# Nanobody variants against the EF-1-gamma C-terminal domain

A loop tryptophan, with its broad indole ring, is the landmark of this site on the C-terminal domain of human elongation factor 1-gamma (EF-1-gamma). The binder is a 121-residue nanobody (VHH). Every structure and binding outcome here is computed rather than measured.

Target sequence: AKDPFAHLPKSTFVLDEFKRKYSNEDTLSVALPYFWEHFDKDGWSLWYSEYRFPEELTQTFMSCNLITGMFQRLDKLRKNAFASVILFGTNNSSSISGVWVFRGQELAFPLSPDWQVDYESYTWRKLDPGSEETQTLVREYFSWEGAFQHVGKAFNQGKIFK

Starting nanobody: EVQLVESGGGVVQPGGSLRLSCAASGFTISKNAMYWYRQAAGIERELIASIDTLGSTEYVDSVKGRFTISRDNSENTMYLQMNSLRAEDTGLYYCAAIVRISSKDERRQYWGQGTLVTVSS

Co-folded model of the target and the binder:
């Protein structure tokens, strides 16, 4: 089928409206309050991802290209997803992790041949939208503000999939 | 072009005070999260203080109550007031900012060159 999500019930969370607020308004005071007020935990899911091979991330510009290349191959997923993926650290001491929003309750990548990026090079953990851990992750990853204490490396560069 | 320039480092005795400045150009500090890091010899840079776009501050435990981050938006300058300095505070102090780098939602952390603080008797 050309839309793997066509069978899902309509959701009250309008992703395009969130994306518009994210792009045009303050993230901490407007976009994130909107996100939590309107997020539909039954129709959408939140995921934390980490690149599995940080020892291979030897040069930061190549690590950034890895993220950009993934996003470019996912153009057809944009209407049903939003993500913030961050490169942390420096040459030879880097990591990549991100927070993703997907339509439905399953990881999106296997659902279409159009989305067959190298997602298996990342770990994927489904997040509980009600937990304090998730609220901290979403706040830090969507705003790019905060200590990122779970990582232990300094922010280098972040990219938004929308 | 984004630039961050630290100043105010120097040599001070234990118990003394210093005020570091970070002059920013090429972006507006009130619209970006700003950070102070420090780097002691043989250790990776560590975050010690942050101030977000809403003015909320956070500190690592080792500097709480002794260091204060602030900013002067009219001068586009961030500060770190360091009181009750200890030998272990010796190191190179960097300011940092996460700044938007394109019309897409891409941001990069920028660093100053650092200013040296030496706490010795």
């Amino acid at each position: 089928a050309k839309d793997p999500f066509a069978h899902l019930p309509k959701s009250t969370f309008v992703l395009d409206e969130f994306k518009r607020k994210y792009s045009n308004e303050d993230t901490l005071s407007v976009a994130l309050p909107y996100f939590w007020e309107h997020f539909d935990k039954d129709g959408w899911s939140l995921w934390y991802s980490e690149y599995r091979f940080p020892e291979e991330l030897t040069q930061t510009f190549m690590s950034c290209n890895l993220i950009t290349g993934m996003f470019q191959r996912l153009d057809k997923l944009r209407k049903n997803a939003f993500a913030s993926v961050i490169l942390f650290g420096t040459n030879n001491s880097s990591s990549i992790s991100g927070v993703w929003v997907f339509r439905g309750q399953e990881l999106a990548f296997p659902l279409s041949p159009d989305w067959q990026v190298d997602y298996e090079s990342y770990t994927w953990r489904k997040l509980d939208p009600g937990s304090e851990e998730t609220q901290t992750l979403v706040r830090e990853y969507f705003s790019w503000e905060g200590a990122f204490q779970h990582v232990g490396k300094a922010f280098n560069q972040g990219k938004i999939f929308k | 072009e984004v630039q961050l320039v630290e100043s105010g480092g120097g040599v001070v005795q234990p118990g003394g005070s210093l005020r570091l400045s970070c002059a920013a150009s090429g972006f507006t500090i009130s619209k970006n999260a700003m950070y102070w890091y420090r780097q002691a010899a043989g250790i990776e840079r560590e975050l010690i203080a942050s101030i977000d776009t809403l003015g909320s501050t956070e500190y690592v435990d080792s500097v709480k109550g002794r260091f204060t981050i602030s900013r002067d938006n009219s001068e586009n300058t961030m500060y770190l007031q360091m009181n009750s300095l200890r030998a272990e505070d010796t190191g190179l102090y960097y300011c940092a900012a996460i700044v938007r780098i394109s019309s897409k939602d891409e941001r990069r952390q920028y660093w100053g060159q650092g200013t040296l603080v030496t706490v010795s008797s």

Numbering runs sequentially along each chain, not by an antibody scheme. Residues belong to the binder unless marked as the target's. Each variant is made from, and compared with, the best design so far.

## p.Asp52Tyr + p.Arg108Met

Predicted binding after p.Asp52Tyr + p.Arg108Met is greatly improved. The starting design has no reliable placement on the target. Now Tyr52 in CDR2 rests against target Glu145 and Gly146, while Met108 in CDR3 grazes target Phe155, Asn156 and Gln157. Removing an acid beside a glutamate may relieve repulsion, but neither change is tested alone. Both are carried forward.

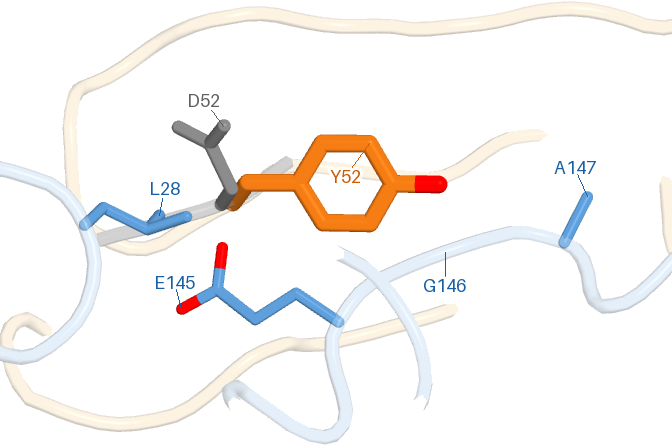
Close-up of p.Asp52Tyr, with the old side chain gray, the new one orange, and target Leu28, Glu145, Gly146 and Ala147 blue. Dashes in these pictures mark polar contacts in a single prediction; only those that persist from model to model count as bonds in the text.

## p.Ile98Phe + p.Asp105Met

The p.Ile98Phe + p.Asp105Met mutant is expected to bind far less avidly than the best design so far. In CDR3, Ile98 had touched target Trp144 and Phe155, while Asp105 had a backbone hydrogen bond with target Ile160 and a salt bridge to target Lys162. No dependable pose remains, perhaps because phenylalanine crowds the aromatics or methionine lacks the charge.

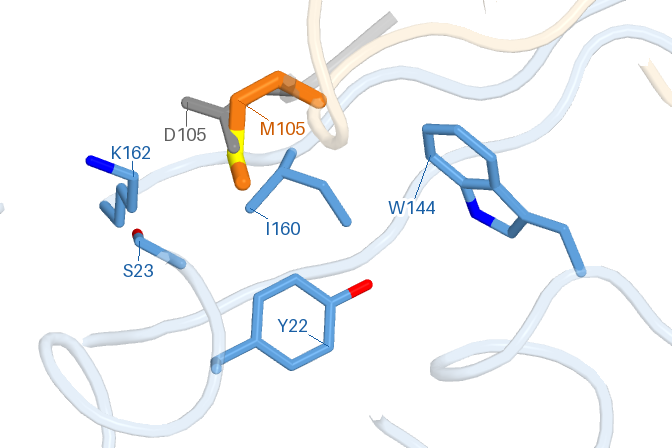
The p.Asp105Met change with target Ile160 and Lys162.

## p.Tyr52His + p.Met108Leu

With p.Tyr52His + p.Met108Leu, predictions suggest the binder may well bind far less avidly. Histidine offers a smaller, more polar ring where Tyr52 met target Glu145 and Gly146, and branched leucine replaces the lightly engaged Met108. The complex becomes too uncertain to show which matters.

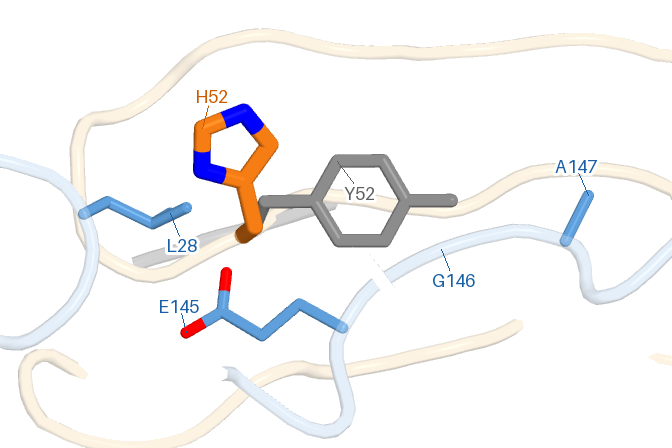
The p.Tyr52His change with target Glu145, Gly146 and Ala147.

## p.Glu106Phe + p.Met108Leu

In the presence of p.Glu106Phe + p.Met108Leu, modelled binding appears sharply diminished. In CDR3, Phe106 still lies against target Lys159 but cannot reproduce the glutamate's salt bridge. Leu108 settles on target Gln157, and Asp105 loses its backbone bond to target Ile160. Glu58 also approaches the like-charged target Glu140. These costs seem to outweigh gains such as a hydrogen bond from Glu44 to target Ser93.

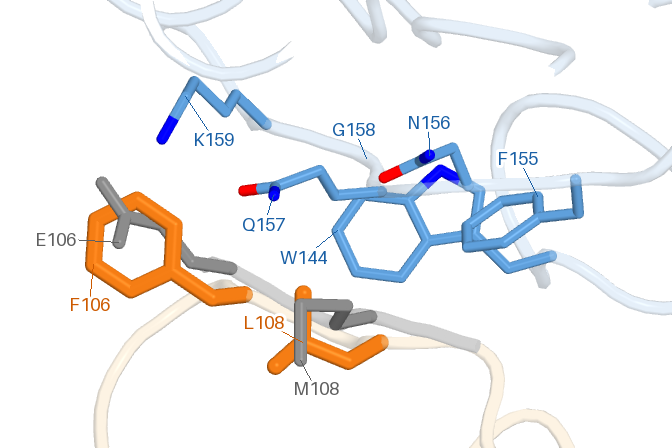
The p.Glu106Phe + p.Met108Leu changes with target Gln157 and Lys159.

## p.Ala33Asn + p.Lys104Gln + p.Asp105Asn + p.Arg107Thr

Variant p.Ala33Asn + p.Lys104Gln + p.Asp105Asn + p.Arg107Thr has much lower predicted affinity than the best design so far. Previously, Ala33 in CDR1 touched target Glu145, Lys104 brushed target Ser23, and Arg107 lay against target Trp144 while pairing backbones with target Gly158. No clear pose survives. Neutral Asn105 cannot form a salt bridge with target Lys162, which may contribute.

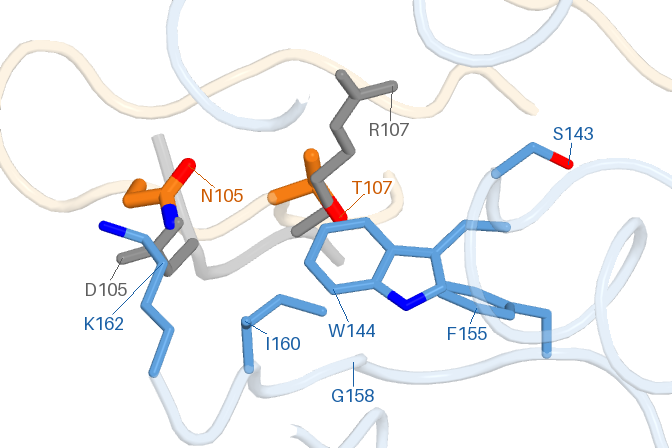
The p.Asp105Asn + p.Arg107Thr changes with target Trp144, Gly158, Ile160 and Lys162.

## p.Tyr35Thr + p.Tyr52Arg + p.Asp105Thr + p.Gln109Phe

Computed binding after p.Tyr35Thr + p.Tyr52Arg + p.Asp105Thr + p.Gln109Phe is greatly reduced. Tyr35 in CDR1 had hydrogen-bonded to the backbone of target Gly146, probably beyond threonine's reach. Gln109 in CDR3 had touched target Phe155 and paired backbones with target Asn156. The Tyr52 ring and Asp105 charge also go, and the uncertain pose leaves the cause unresolved.

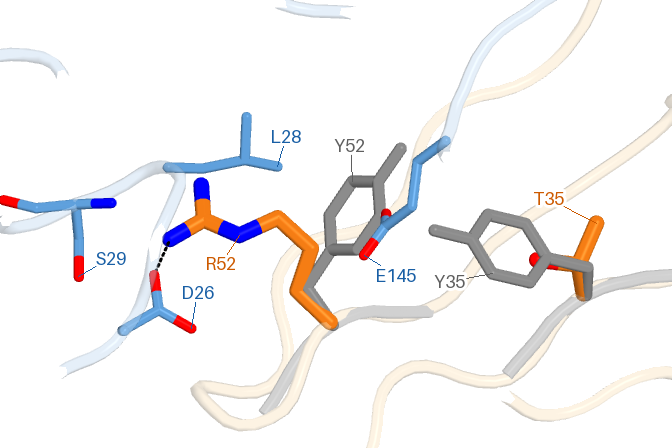
The p.Tyr52Arg + p.Tyr35Thr changes, with the old binder laid onto the new pose, and target Asp26, Leu28, Ser29 and Glu145.

## p.Asp105Tyr + p.Glu106Thr

The p.Asp105Tyr + p.Glu106Thr mutant should, by prediction, bind much less avidly than the best design so far. Tyr105 hydrogen-bonds to target Ser23 and still touches target Ile160 and Lys162, while Thr106 meets target Gln157. The salt bridges to target Lys159 and Lys162 disappear, as does the backbone bond to target Ile160. The new contacts apparently compensate poorly.

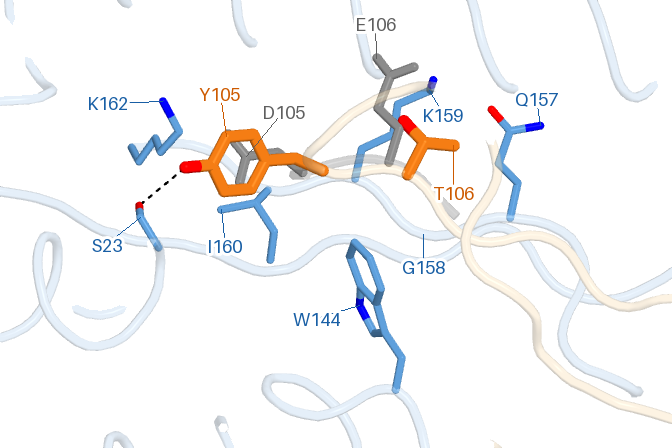
The p.Asp105Tyr + p.Glu106Thr changes with target Ser23, Gln157, Lys159 and Lys162.

## p.Ala33Ser + p.Tyr52Phe

With p.Ala33Ser + p.Tyr52Phe, the modelled binder may well hold the target far less avidly. One hydroxyl is added and another removed, and both positions keep their contacts around target Glu145. Elsewhere, Tyr35 loses its bond to target Gly146, Ile98 leaves target Trp144, and Asp105 sits less closely against target Lys162. Small changes may thus shift the wider interface.

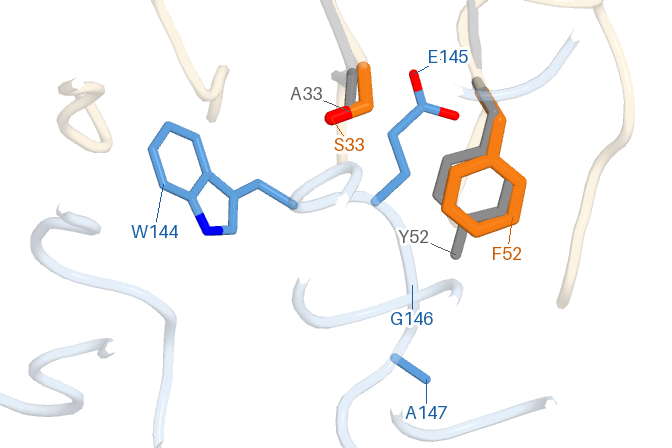
The p.Tyr52Phe + p.Ala33Ser changes with target Trp144 through Ala147.

## p.Ile101His + p.Asp105His + p.Arg107Met + p.Gln109Val

In the presence of p.Ile101His + p.Asp105His + p.Arg107Met + p.Gln109Val, predicted binding appears greatly diminished. The backbone bonds to target Asn156, Gly158 and Ile160 all persist. However, His105 offers target Lys162 a hydrogen bond in place of a salt bridge, His101 lets go of target Gln157, and Ile98 leaves target Trp144. Backbone pairing alone seems insufficient.

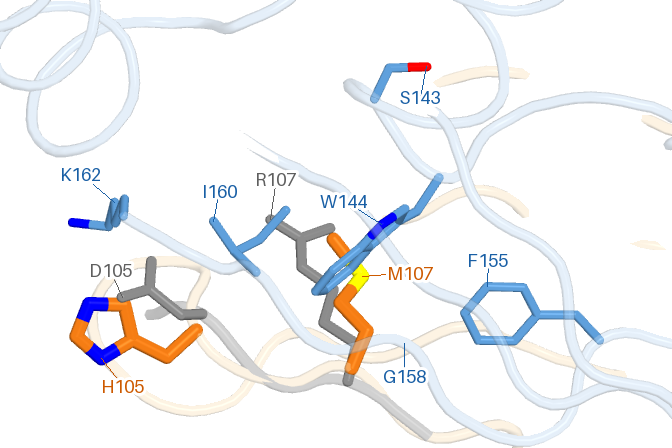
The p.Asp105His + p.Arg107Met changes with target Trp144, Phe155, Ile160 and Lys162.

## p.Tyr52His + p.Leu54Tyr

Variant p.Tyr52His + p.Leu54Tyr shows a large decrease in computed affinity. In CDR2, Tyr52 had covered target Glu145 and Gly146, and Leu54 had made a hydrophobic contact with target Leu28. A smaller ring at 52 and a bulkier residue at 54 may fit poorly, though there is no trustworthy pose to confirm it.

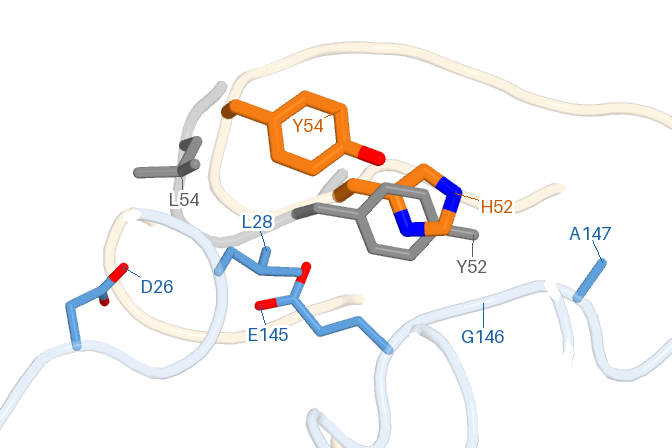
The p.Tyr52His + p.Leu54Tyr changes with target Leu28, Glu145 and Gly146.

## p.Ala33Lys + p.Tyr52Met

Predicted binding after p.Ala33Lys + p.Tyr52Met is much reduced. Both original residues touched target Glu145, and the binder now lacks a settled placement. Although lysine could complement that acid, it may be too long for the space alanine occupied. Methionine also removes the neighbouring flat ring.

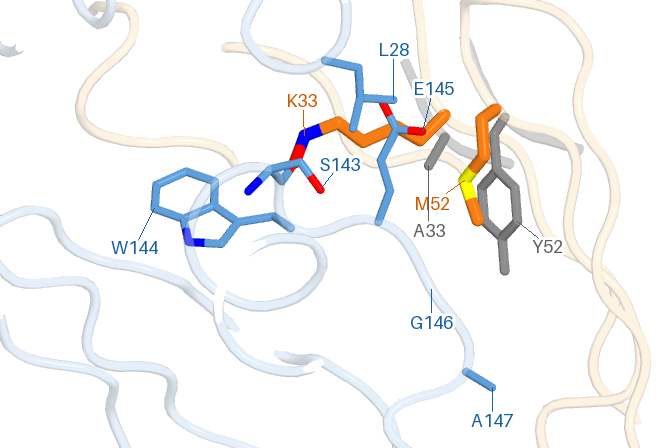
The p.Tyr52Met + p.Ala33Lys changes with target Trp144, Glu145 and Gly146.

## p.Ala33Asn + p.Asp105Phe

The p.Ala33Asn + p.Asp105Phe mutant is expected to bind far less avidly than the best design so far. Asn33 adds a hydrogen bond to the backbone of target Trp144. Phe105 reaches target Tyr22 and Ser23 and keeps the backbone pairing, but forfeits the salt bridge. Tyr52 replaces Tyr35 as the hydrogen-bond partner of target Gly146, and Leu47 leaves target Ala147. The added contacts apparently cannot offset the lost charge and rearrangement.

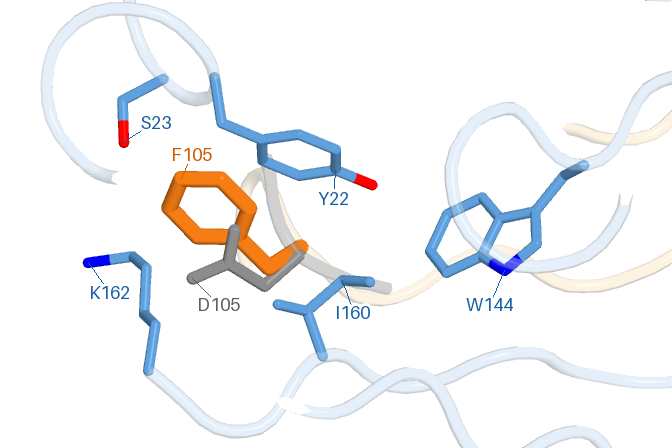
The p.Asp105Phe change with target Tyr22, Ser23, Ile160 and Lys162.

## p.Lys31Ser + p.Tyr52Phe + p.Ile101Phe + p.Met108Lys

With p.Lys31Ser + p.Tyr52Phe + p.Ile101Phe + p.Met108Lys, predictions suggest the binder may well bind less avidly. Position 31 has no lasting contact either way, Phe52 and Phe101 keep their predecessors' partners, and Lys108 leans on target Gln157. Leu54 parts from target Leu28, a possible cost, but hydrogen bonds to target Ser23 and Ser93 appear, so the contacts give no clear explanation.

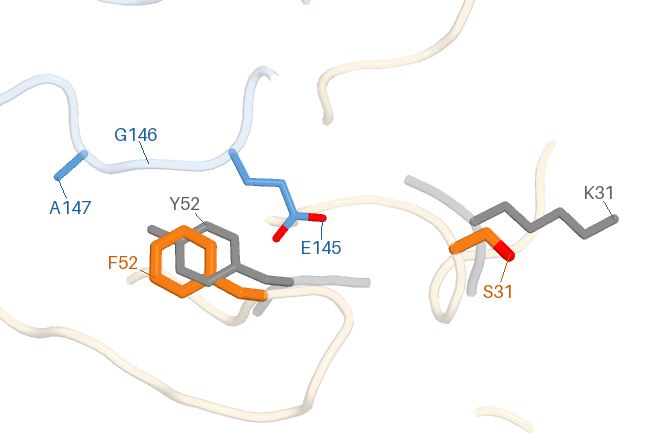
The p.Tyr52Phe + p.Lys31Ser changes with target Glu145, Gly146 and Ala147.

## p.Tyr52Asp + p.Arg100Glu

In the presence of p.Tyr52Asp + p.Arg100Glu, modelled binding appears essentially unaffected. Asp52 gives up contact with target Gly146 and sits near the like-charged target Glu145. Its new salt bridge to target Arg139 may compensate, along with a bond from Arg107 to the backbone of target Ser143. Position 100 has no stable contact before or after. Tyrosine at 52 is therefore dispensable in this setting, but the changes are not kept.

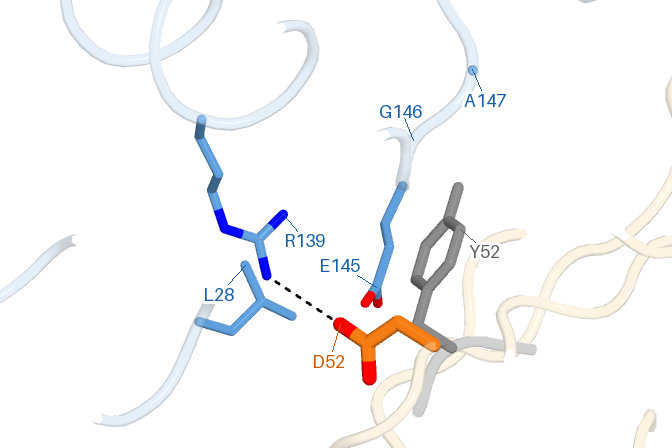
The p.Tyr52Asp change with target Arg139 and Glu145.

## p.Ser56Thr + p.Gln109Met

Variant p.Ser56Thr + p.Gln109Met has higher predicted affinity than the best design so far. Met109 keeps the contact with target Phe155 and the backbone bond to target Asn156, and now also nestles against that asparagine. A flexible, nonpolar chain plausibly suits this aromatic neighbourhood. Position 56 in CDR2 has no regular target partner, though an indirect effect is possible. Both changes are carried forward.

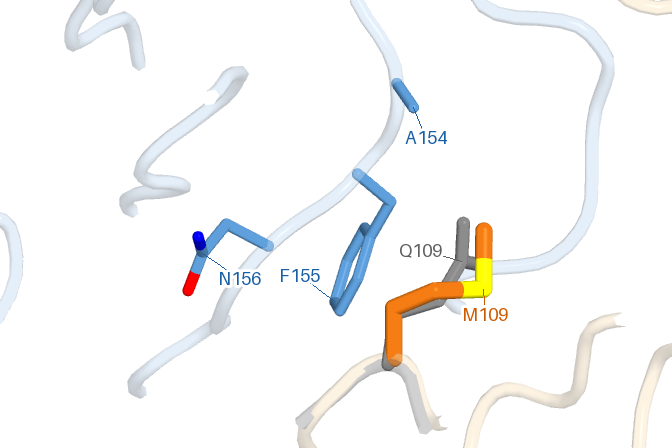
The p.Gln109Met change with target Ala154, Phe155 and Asn156.

## p.Ala33Ser + p.Leu54Gly + p.Met108Arg + p.Met109Gln

Computed binding after p.Ala33Ser + p.Leu54Gly + p.Met108Arg + p.Met109Gln is sharply reduced. Ser33 gains a hydrogen bond to target Glu145, but Gly54 has no side chain for target Leu28, and Gln109 gives up the extra packing against target Asn156. Position 108 remains peripheral. Tyr35 and Tyr52 lose their bonds to target Gly146 and Ala147, suggesting a poorer fit along that loop.

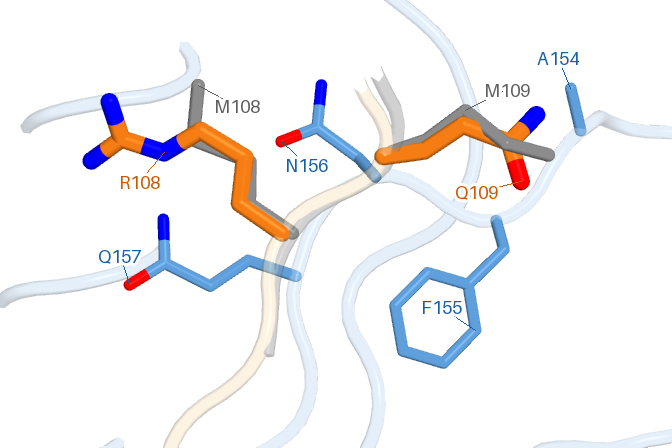
The p.Met109Gln + p.Met108Arg changes with target Phe155, Asn156 and Gln157.

## p.Thr28Ile + p.Thr53Ser + p.Lys104Pro + p.Arg107Lys

The p.Thr28Ile + p.Thr53Ser + p.Lys104Pro + p.Arg107Lys mutant is expected to bind slightly more avidly than the best design so far. Ser53 keeps threonine's hydrogen bonds to target Glu145 with less packing, and Lys107 preserves arginine's contacts with target Trp144 and Gly158. Pro104 drops a hydrogen bond to target Ser23, and binder position 28 remains unengaged. The contacts do not explain the small gain, although proline might stiffen CDR3. All four changes are carried forward.

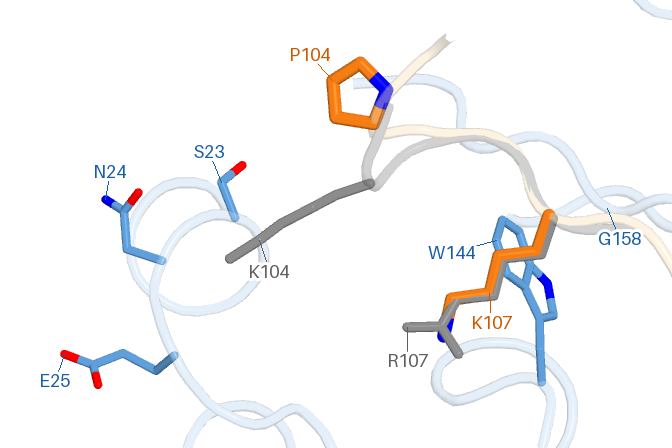
The p.Arg107Lys + p.Lys104Pro changes with target Ser23, Trp144 and Gly158.

## p.Tyr35His + p.Asp105Tyr

With p.Tyr35His + p.Asp105Tyr, the modelled binder may well bind far less avidly. The shorter His35 loses the bond to target Gly146. Tyr105 keeps its backbone pairing but trades the salt bridge with target Lys162 for a hydrogen bond to target Ser23. Leu47 and Tyr52 also lose contacts with target Ala147, and Ile98 with target Trp144, suggesting a looser hold on that loop.

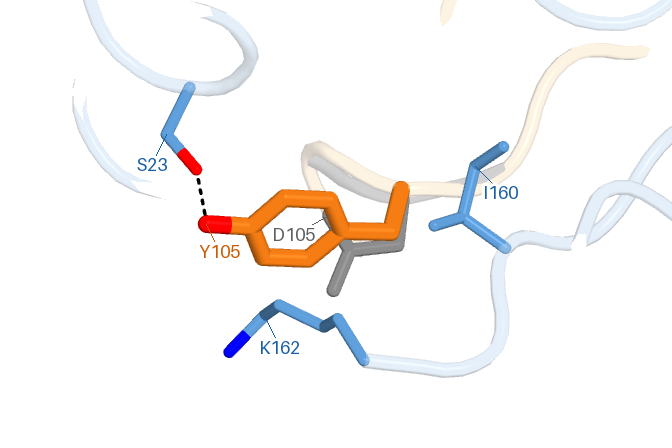
The p.Asp105Tyr change with target Ser23, Ile160 and Lys162.

## The overall best design

The best design carries p.Thr28Ile + p.Asp52Tyr + p.Thr53Ser + p.Ser56Thr + p.Lys104Pro + p.Arg107Lys + p.Arg108Met + p.Gln109Met. It has a confidently modelled interface and far better predicted binding than the start.

Final nanobody: EVQLVESGGGVVQPGGSLRLSCAASGFIISKNAMYWYRQAAGIERELIASIYSLGTTEYVDSVKGRFTISRDNSENTMYLQMNSLRAEDTGLYYCAAIVRISSPDEKMMYWGQGTLVTVSS

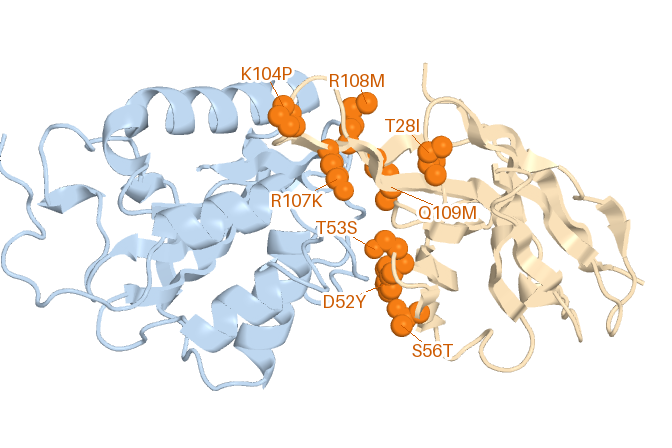
The whole final complex, with the target pale blue, the binder pale orange, and side chains that differ from the start as orange spheres.

## What this target wants from a binder

The predictions favor a CDR3 that pairs with the target's strand, joining the backbones of binder positions 105, 107 and 109 to target Ile160, Gly158 and Asn156. They favor acidic Asp105 and Glu106 opposite target Lys162 and Lys159. Against target Trp144 and Phe155, they favor aliphatic surface from Ile98, a long lysine or arginine at 107, and methionine at 109.

Along the target's Glu145 to Ala147 loop, the favored set is a small Ala33, a hydrogen-bonding Tyr35, serine or threonine at 53, and Tyr52, although aspartate at 52 does about as well alongside Glu100. Leu54 covers target Leu28. In the framework, Leu47 meets target Ala147, while Tyr37 and Trp111 meet target Ala154.

The predictions disfavor trading the CDR3 acids for extra packing, enlarging Ala33, shortening Tyr35 or replacing Leu54. All these preferences are inferred from combined changes. The most consistent concerns Asp105: every variant that replaces it is predicted to bind far less well.